User: What chemical problem does this site on the DUF6527 family protein from Flavobacteriaceae pose for a minibinder?

Advisor: It mixes oily and aromatic side chains on strands with loops rich in charge. A binder has to cover the oily part while finding partners for the polar groups it buries. Structures and binding effects here all come from prediction, with no laboratory measurement behind them.

User: The target is: MRALRNIIQNISTHFPWNRYTFRYVEDIPEYPARRILYIVGSIKSSWLLFFKCPCGCDKVIHLNLMEDESPRWSYTMIRNRVNIAPSIHRLKGCKSHFWIKKGRIIWCFH
The starting binder is: NRREMLIERAQNTFKIVASASRHVLADGPNPEVESIFRDAIALADGVENKSEDEAEEILEKLIALKERIVPFQ

Folding the sequences together gives this model.
């Protein structure tokens, strides 16, 4: 079971449709595109990550980057690919649970 | 300074509440989210003119509204 789940995850992370690109924006976009991670803020101070849920449900996800406000996420850029920590777990709706590593969605199975 | 930081955080937290509210309401009427959105607008109105203590209180209330919207997302 564990080995098969790892194989399935590995296969899905190599497909092109599993990748998020990113875009720096000053304000939250009104009409976000699929598979784009919006990094919201000024040049020196990003305060929000905003994107459509990778499950395809059309819901949007707001990830707070501001210190002293919980919950809080962070991102790093390696070779022009985004990594987000911690994982994202929606507790309502589609209840999607995943990591974003190297711009790819790594699904967490329950 | 701390006052300016609190005002900026309140404005950003308001933008999160407003964005989340609009996306929920795009799916249909929701009286609880409508109330959250109205309260957030009232809190954020004129926040740039508030004292440090007032801005801190406004920020705490906006964070509470953000938490209240989570079940509808």
């Amino acid at each position: 079971m564990r080995a098969l789940r790892n194989i399935i995850q590995n296969i899905s992370t190599h497909f092109p449709w599993n990748r998020y690109t990113f875009r720096y924006v000053e304000d939250i976009p009104e009409y976000p595109a699929r598979r784009i991670l919006y990094i919201v803020g000024s040049i020196k101070s990003s305060w929000l990550l905003f994107f459509k849920c990778p499950c395809g449900c059309d819901k949007v996800i707001h990830l707070n980057l501001m210190e002293d406000e919980s919950p809080r996420w962070s991102y790093t850029m390696i070779r022009n690919r985004v990594n987000i920590a911690p994982s994202i777990h929606r507790l309502k709706g589609c209840k999607s649970h995943f990591w974003i590593k190297k711009g790819r969605i790594i699904w967490c199975f329950h | 300074n701390r006052r300016e930081m609190l005002i900026e955080r309140a404005q950003n937290t308001f933008k999160i509440v407003a964005s989340a509210s609009r996306h929920v309401l795009a799916d249909g009427p929701n009286p609880e989210v409508e109330s959250i959105f109205r309260d957030a607008i009232a809190l954020a109105d004129g926040v740039e003119n508030k004292s440090e203590d007032e801005a801190e209180e406004i920020l705490e209330k906006l964070i509470a509204l953000k938490e209240r919207i989570v079940p509808f997302q």

Each round mutates the template, the best design so far. First come S to A at position 19 and E to D at position 67. What do the old residues touch, and is the pair worth keeping?

Advisor: S19, in the binder's first helix, rests against target I28 and H62 and hydrogen-bonds to H62. E67, in the third helix, grazes target S70. No, predicted binding declines sharply, with no reliable placement on the target. Alanine lacks serine's hydroxyl, which may matter, but the mutations are not tested separately.

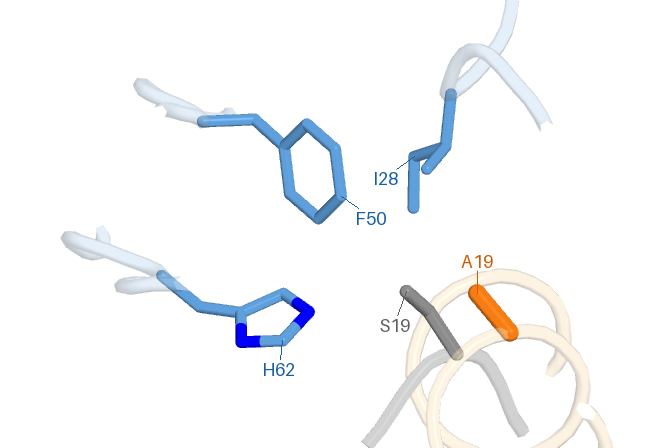
S to A at position 19 near target I28, F50 and H62, with the old side chain gray, the new one orange and target residues blue. Here and below, any dashes link polar atoms that lie close in one sampled model; the text counts only contacts that most of the models share.

User: Can R to M at position 9, S to N at position 19 and Q to D at position 73 out-bind the template?

Advisor: R9 brushes target M66, D68 and E69, S19 bonds to target H62, and the backbone of the terminal Q73 bonds to target R90. No, the variant is predicted to fall far short, and its position is uncertain. Asparagine may fit poorly where serine sits, and the added negative charge may not suit the acidic loop.

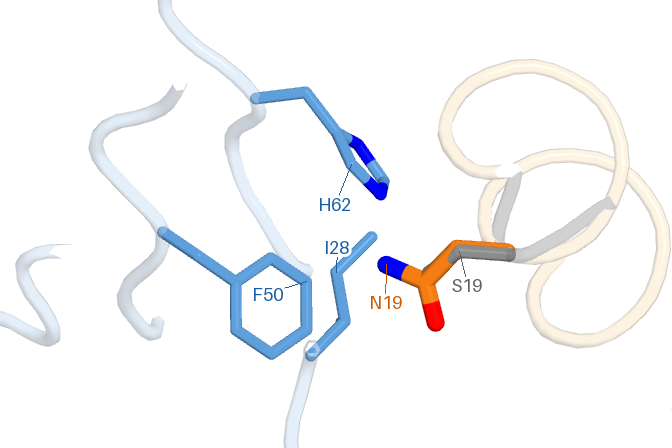
S to N at position 19, overlaid on the template's pose near target I28, F50 and H62.

User: Summarise the consequence of N to D at position 12 with I to V at position 16.

Advisor: Both lie in the first helix, N12 against target W47 and M66, and I16 against target W47, L48 and H62. Predicted binding is greatly reduced, and no trustworthy complex emerges. A charge beside oily groups and a shorter side chain over them could each be costly.

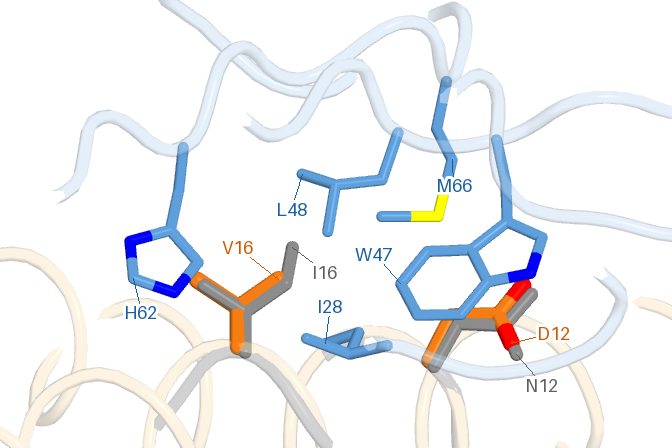
N to D at position 12 and I to V at position 16, overlaid near target W47, L48 and M66.

User: Up, down or flat after N to Y at position 12, I to F at position 16 and D to R at position 27?

Advisor: N12 and I16 cover the patch around target W47, while binder D27 forms a salt bridge with target K59. Far down, in the prediction. Y12 keeps the old contacts, but F16 loses W47, and R27 puts positive charge beside K59. Binder Q73 gains bonds to target H62, yet repulsion plausibly outweighs them.

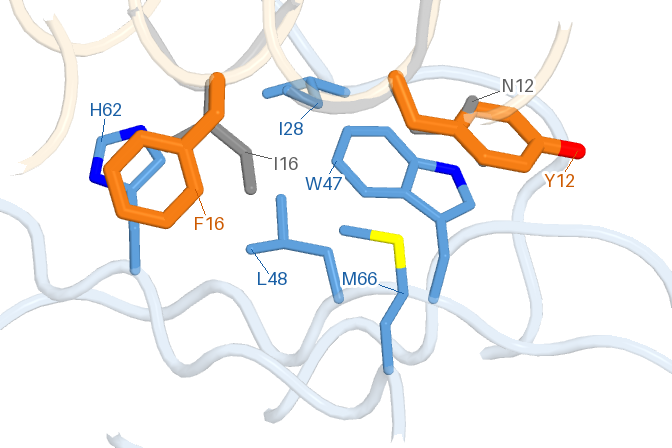
N to Y at position 12 and I to F at position 16, near target W47, L48, H62 and M66.

User: Would I to Q at position 16 and D to E at position 27 be worth keeping?

Advisor: I16 covers target W47, L48 and H62, and binder D27 pairs with target K59. No, computed binding drops steeply and the binder finds no settled position. Glutamate preserves the charge, so a polar amide on the oily patch is the likelier culprit.

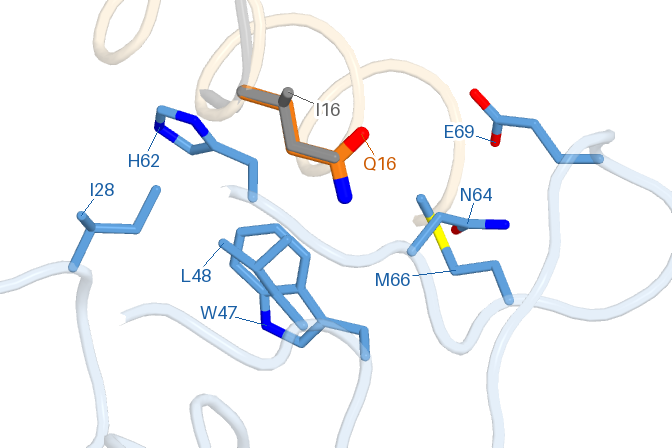
I to Q at position 16, overlaid near target W47, L48 and H62.

User: Can K to R at position 15, S to I at position 19 and D to P at position 27 beat the template?

Advisor: Binder K15 pairs with target D27 and leans on target W47. S19 bonds to target H62, and the binder's own D27 pairs with target K59. No, it is expected to fall far short, with no dependable docking. Isoleucine cannot make serine's hydrogen bond, while proline removes a charge and may distort the helix end.

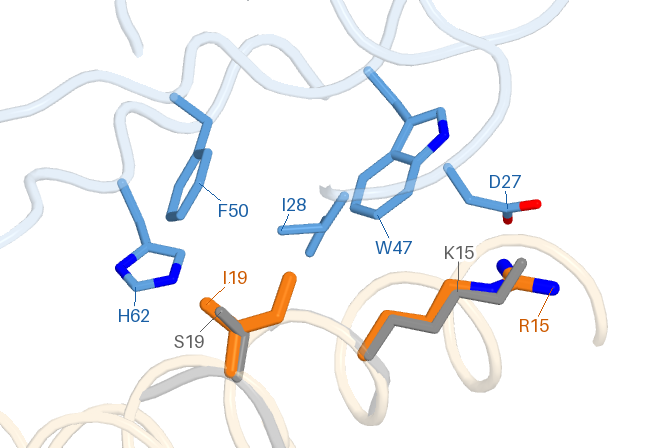
K to R at position 15 and S to I at position 19, overlaid near target D27, W47 and H62.

User: Sum up R to Q at position 9, N to G at position 12 and S to E at position 19.

Advisor: R9 skims the target's acidic loop, N12 meets target W47 and M66, and S19 lies by target I28 and H62. Modelled binding is much weaker, and the arrangement is unresolved. Glycine offers no side chain and destabilises helices, and glutamate may crowd serine's spot.

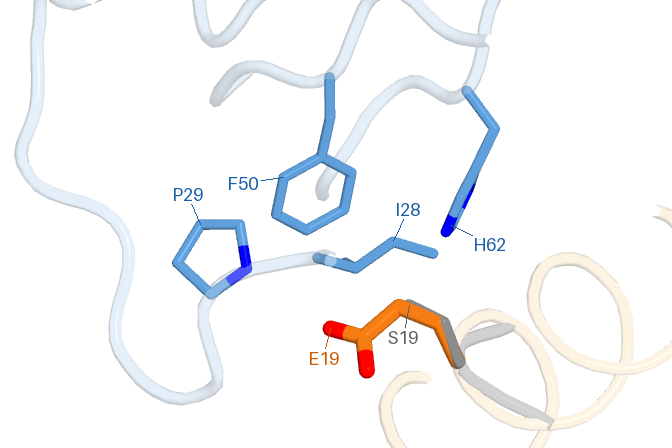
S to E at position 19, overlaid near target I28, P29, F50 and H62.

User: Up, down or flat after K to E at position 66?

Advisor: K66, in the binder's third helix, forms a salt bridge with target E69. Sharply down, as predicted binding goes. E66 now sits near E69, so this lone mutation probably turns attraction into repulsion.

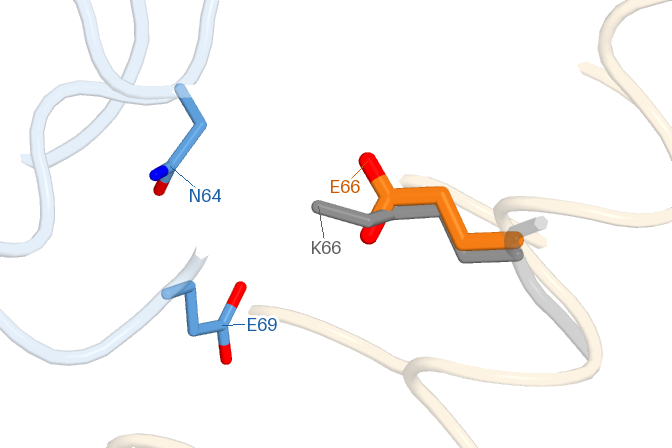
K to E at position 66, near target N64 and E69.

User: Would N to H at position 12 and I to Y at position 16 be worth adopting?

Advisor: N12 touches target W47 and M66, and I16 touches target W47, L48 and H62. Yes, predicted binding improves, and this becomes the template. H12 retains both neighbours. Y16 leaves W47, lies against L48, H62 and target N64, and hydrogen-bonds to the H62 backbone, which binder Q73 joins by bonding to that histidine too. Rings with polar groups may suit this mixed surface, though neither mutation can claim the gain alone.

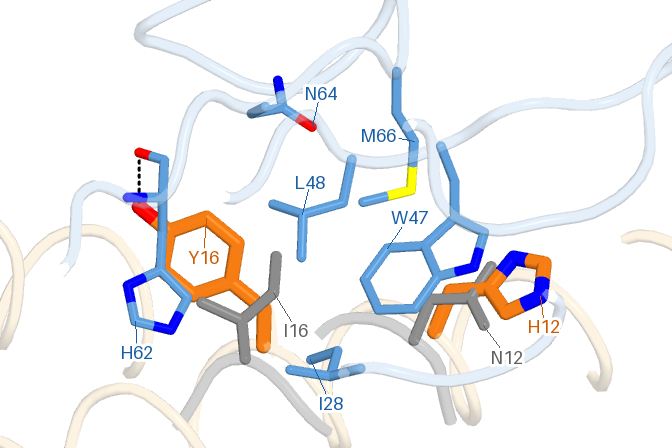
N to H at position 12 and I to Y at position 16, near target W47, L48, H62 and N64.

User: Can Y to Q at position 16 with Q to T at position 73 out-bind that template?

Advisor: Y16 spans target L48, H62 and N64, and both it and Q73 bond to H62. No, it falls far short in the prediction, without a credible bound position. Glutamine at 16 again accompanies a collapse, perhaps because it covers the patch poorly, though threonine's shorter reach could contribute.

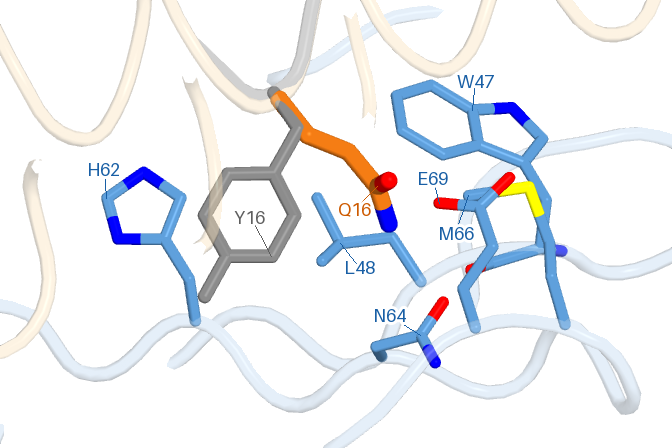
Y to Q at position 16, overlaid near target L48, H62 and N64.

User: Summarise the effect of A to M at position 20.

Advisor: A20, in the first helix, only just reaches target H62. Predicted binding is reduced. M20 presses against H62, and binder Q73 gains contact with target I61 and H62. The extra contacts do not explain the loss, though crowding is possible.

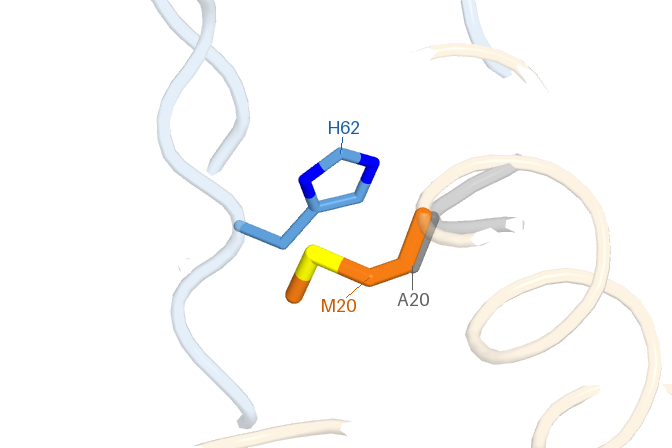
A to M at position 20, beside target H62.

User: Up, down or flat after R to L at position 9 and H to E at position 12?

Advisor: In this template R9 forms salt bridges with target D68 and E69, and H12 rests on target W47 and M66. Predicted binding is far down, with no clear docking. Losing a positive charge and adding a negative one near the acidic loop is a plausible cause.

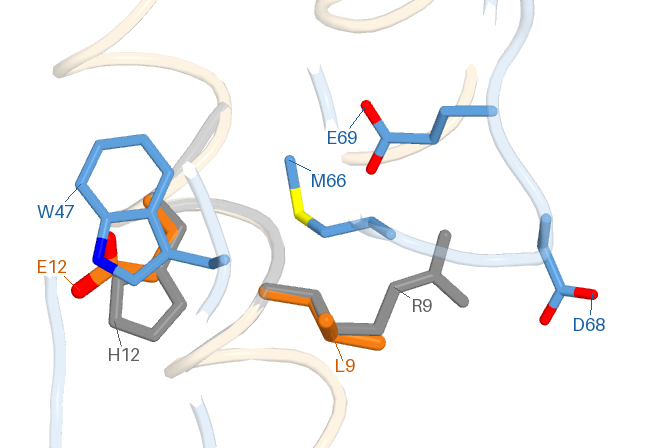
R to L at position 9 and H to E at position 12, overlaid near target W47, M66, D68 and E69.

User: Is E to Q at position 67 worth keeping?

Advisor: E67 makes only glancing contact with target S70. Yes, computed binding improves, and the mutation joins the template. Q67 hydrogen-bonds to the S70 backbone, and binder R9 gains contact with target M66, although binder T13 loses its bond to target E69. The amide probably helps by donating a hydrogen bond and removing negative charge near the acidic loop.

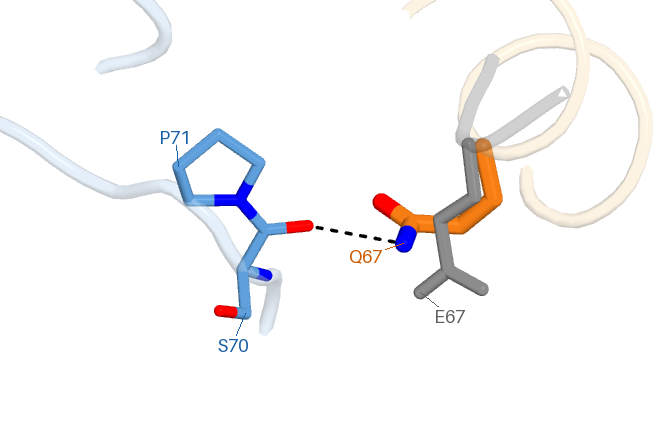
E to Q at position 67, near target S70 and P71.

User: Can K to Y at position 15, Y to E at position 16 and D to K at position 27 outdo the template?

Advisor: K15 meets target D27 and W47, Y16 covers target L48, H62 and N64, and binder D27 pairs with target K59. No, predicted binding falls far short. The binder docks differently, with Y15 at target W17 and N18, E16 skimming target C55 and G56, and K27 lacking a steady partner. Breaking the salt bridges while charging position 16 likely spoils the original fit.

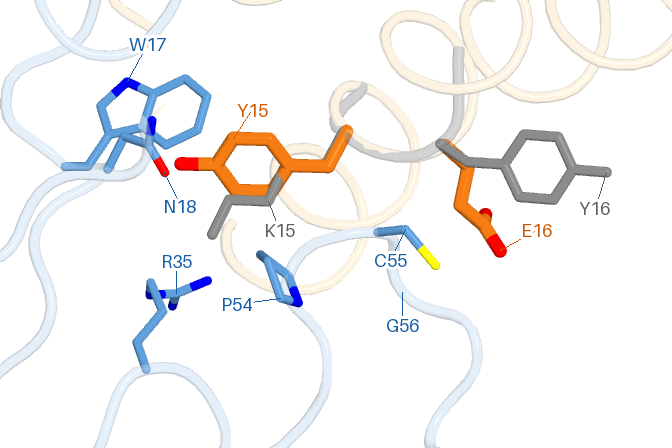
K to Y at position 15 and Y to E at position 16, with the old binder overlaid on the new pose near target W17, N18, C55 and G56.

User: Sum up Q to Y at position 67 with Q to H at position 73.

Advisor: Q67 bonds to the backbone of target S70, and Q73 to target H62. Expected binding is greatly reduced. Both rings keep those bonds and add packing, but binder Y16 and K66 stop packing against target N64, and binder V70 leaves target P71. The added bulk may lever the helices out of place.

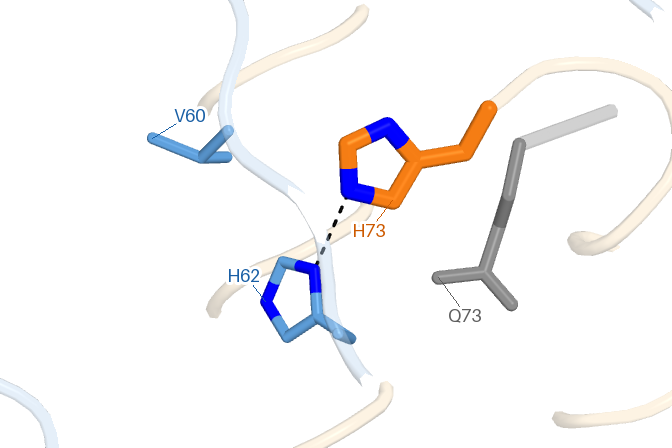
Q to H at position 73, near target V60 and H62.

User: Up, down or flat after S to P at position 19 and I to R at position 63?

Advisor: S19 bonds to target H62, and I63, in the third helix, lies against target E69. Far down by prediction, with no convincing placement. Arginine might seem to suit E69, but proline removes the hydroxyl and probably kinks the first helix, so arginine's own effect is unknown.

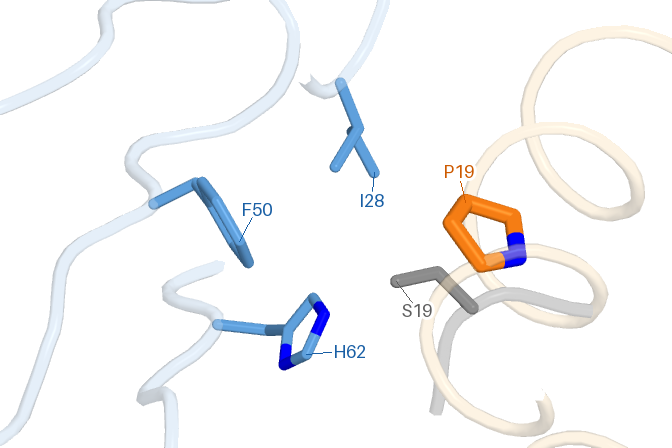
S to P at position 19, near target I28, F50 and H62.

User: Would Y to I at position 16, F to L at position 37 and K to Y at position 66 be worth keeping?

Advisor: Y16 covers target L48, H62 and N64. F37, in the second helix, has no lasting target contact. K66 bonds to target N64 and pairs with target E69. Yes, predicted binding improves, giving a new template. I16 regains target W47 and keeps L48 and N64, while L37 stays off the interface. Y66 lies across target N64, S70 and P71 and bonds to the P71 backbone. Binder T13 recovers its bond to E69, though R9 loses target M66 and D68, and S19 loses target I28. Broader packing may repay the lost salt bridges, but no mutation is isolated.

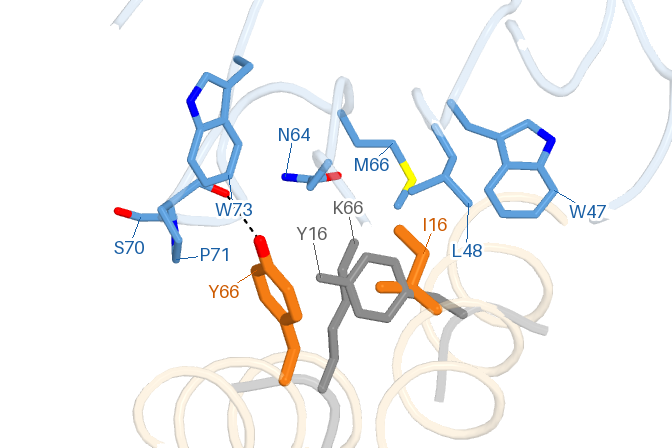
Y to I at position 16 and K to Y at position 66, near target W47, L48, N64, S70 and P71.

User: Which design comes out best overall?

Advisor: That one, with a confidently modelled interface and far better predicted binding than the start. It carries H12, L37, Y66 and Q67, with position 16 back at isoleucine: NRREMLIERAQHTFKIVASASRHVLADGPNPEVESILRDAIALADGVENKSEDEAEEILEKLIALYQRIVPFQ

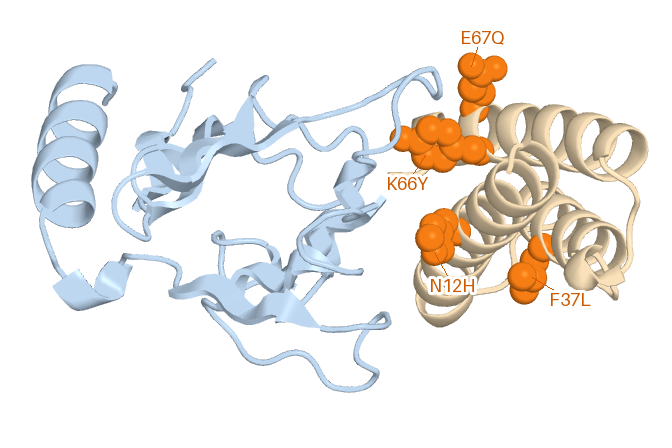
The final complex, with the target pale blue, the binder pale orange and side chains that differ from the start as orange spheres.

User: What does this target want from a binder?

Advisor: The predictions favor a first helix that covers target W47, L48 and M66, with histidine at binder position 12 and isoleucine or tyrosine at 16. Beside target H62 they favor small residues, serine at 19 and alanine at 20, although serine is only ever replaced alongside other mutations. Binder H23 covers target F50 and V60. Complementary charges surround this core, with binder R9 at target E69, K15 at target D27, and binder D27 at target K59.

On the third helix, they favor tyrosine at 66 against target N64, S70 and P71, and a neutral amide at 67. Binder I63 and V70 add packing, and the Q73 backbone bonds to target L91 and K92.

The predictions argue against acids near the target's acidic loop, especially at binder position 66, and against positive charge facing target K59. Designs with glutamine or glutamate at 16, proline in the first helix, methionine at 20, or rings at both 67 and 73 also fare worse in the modelling.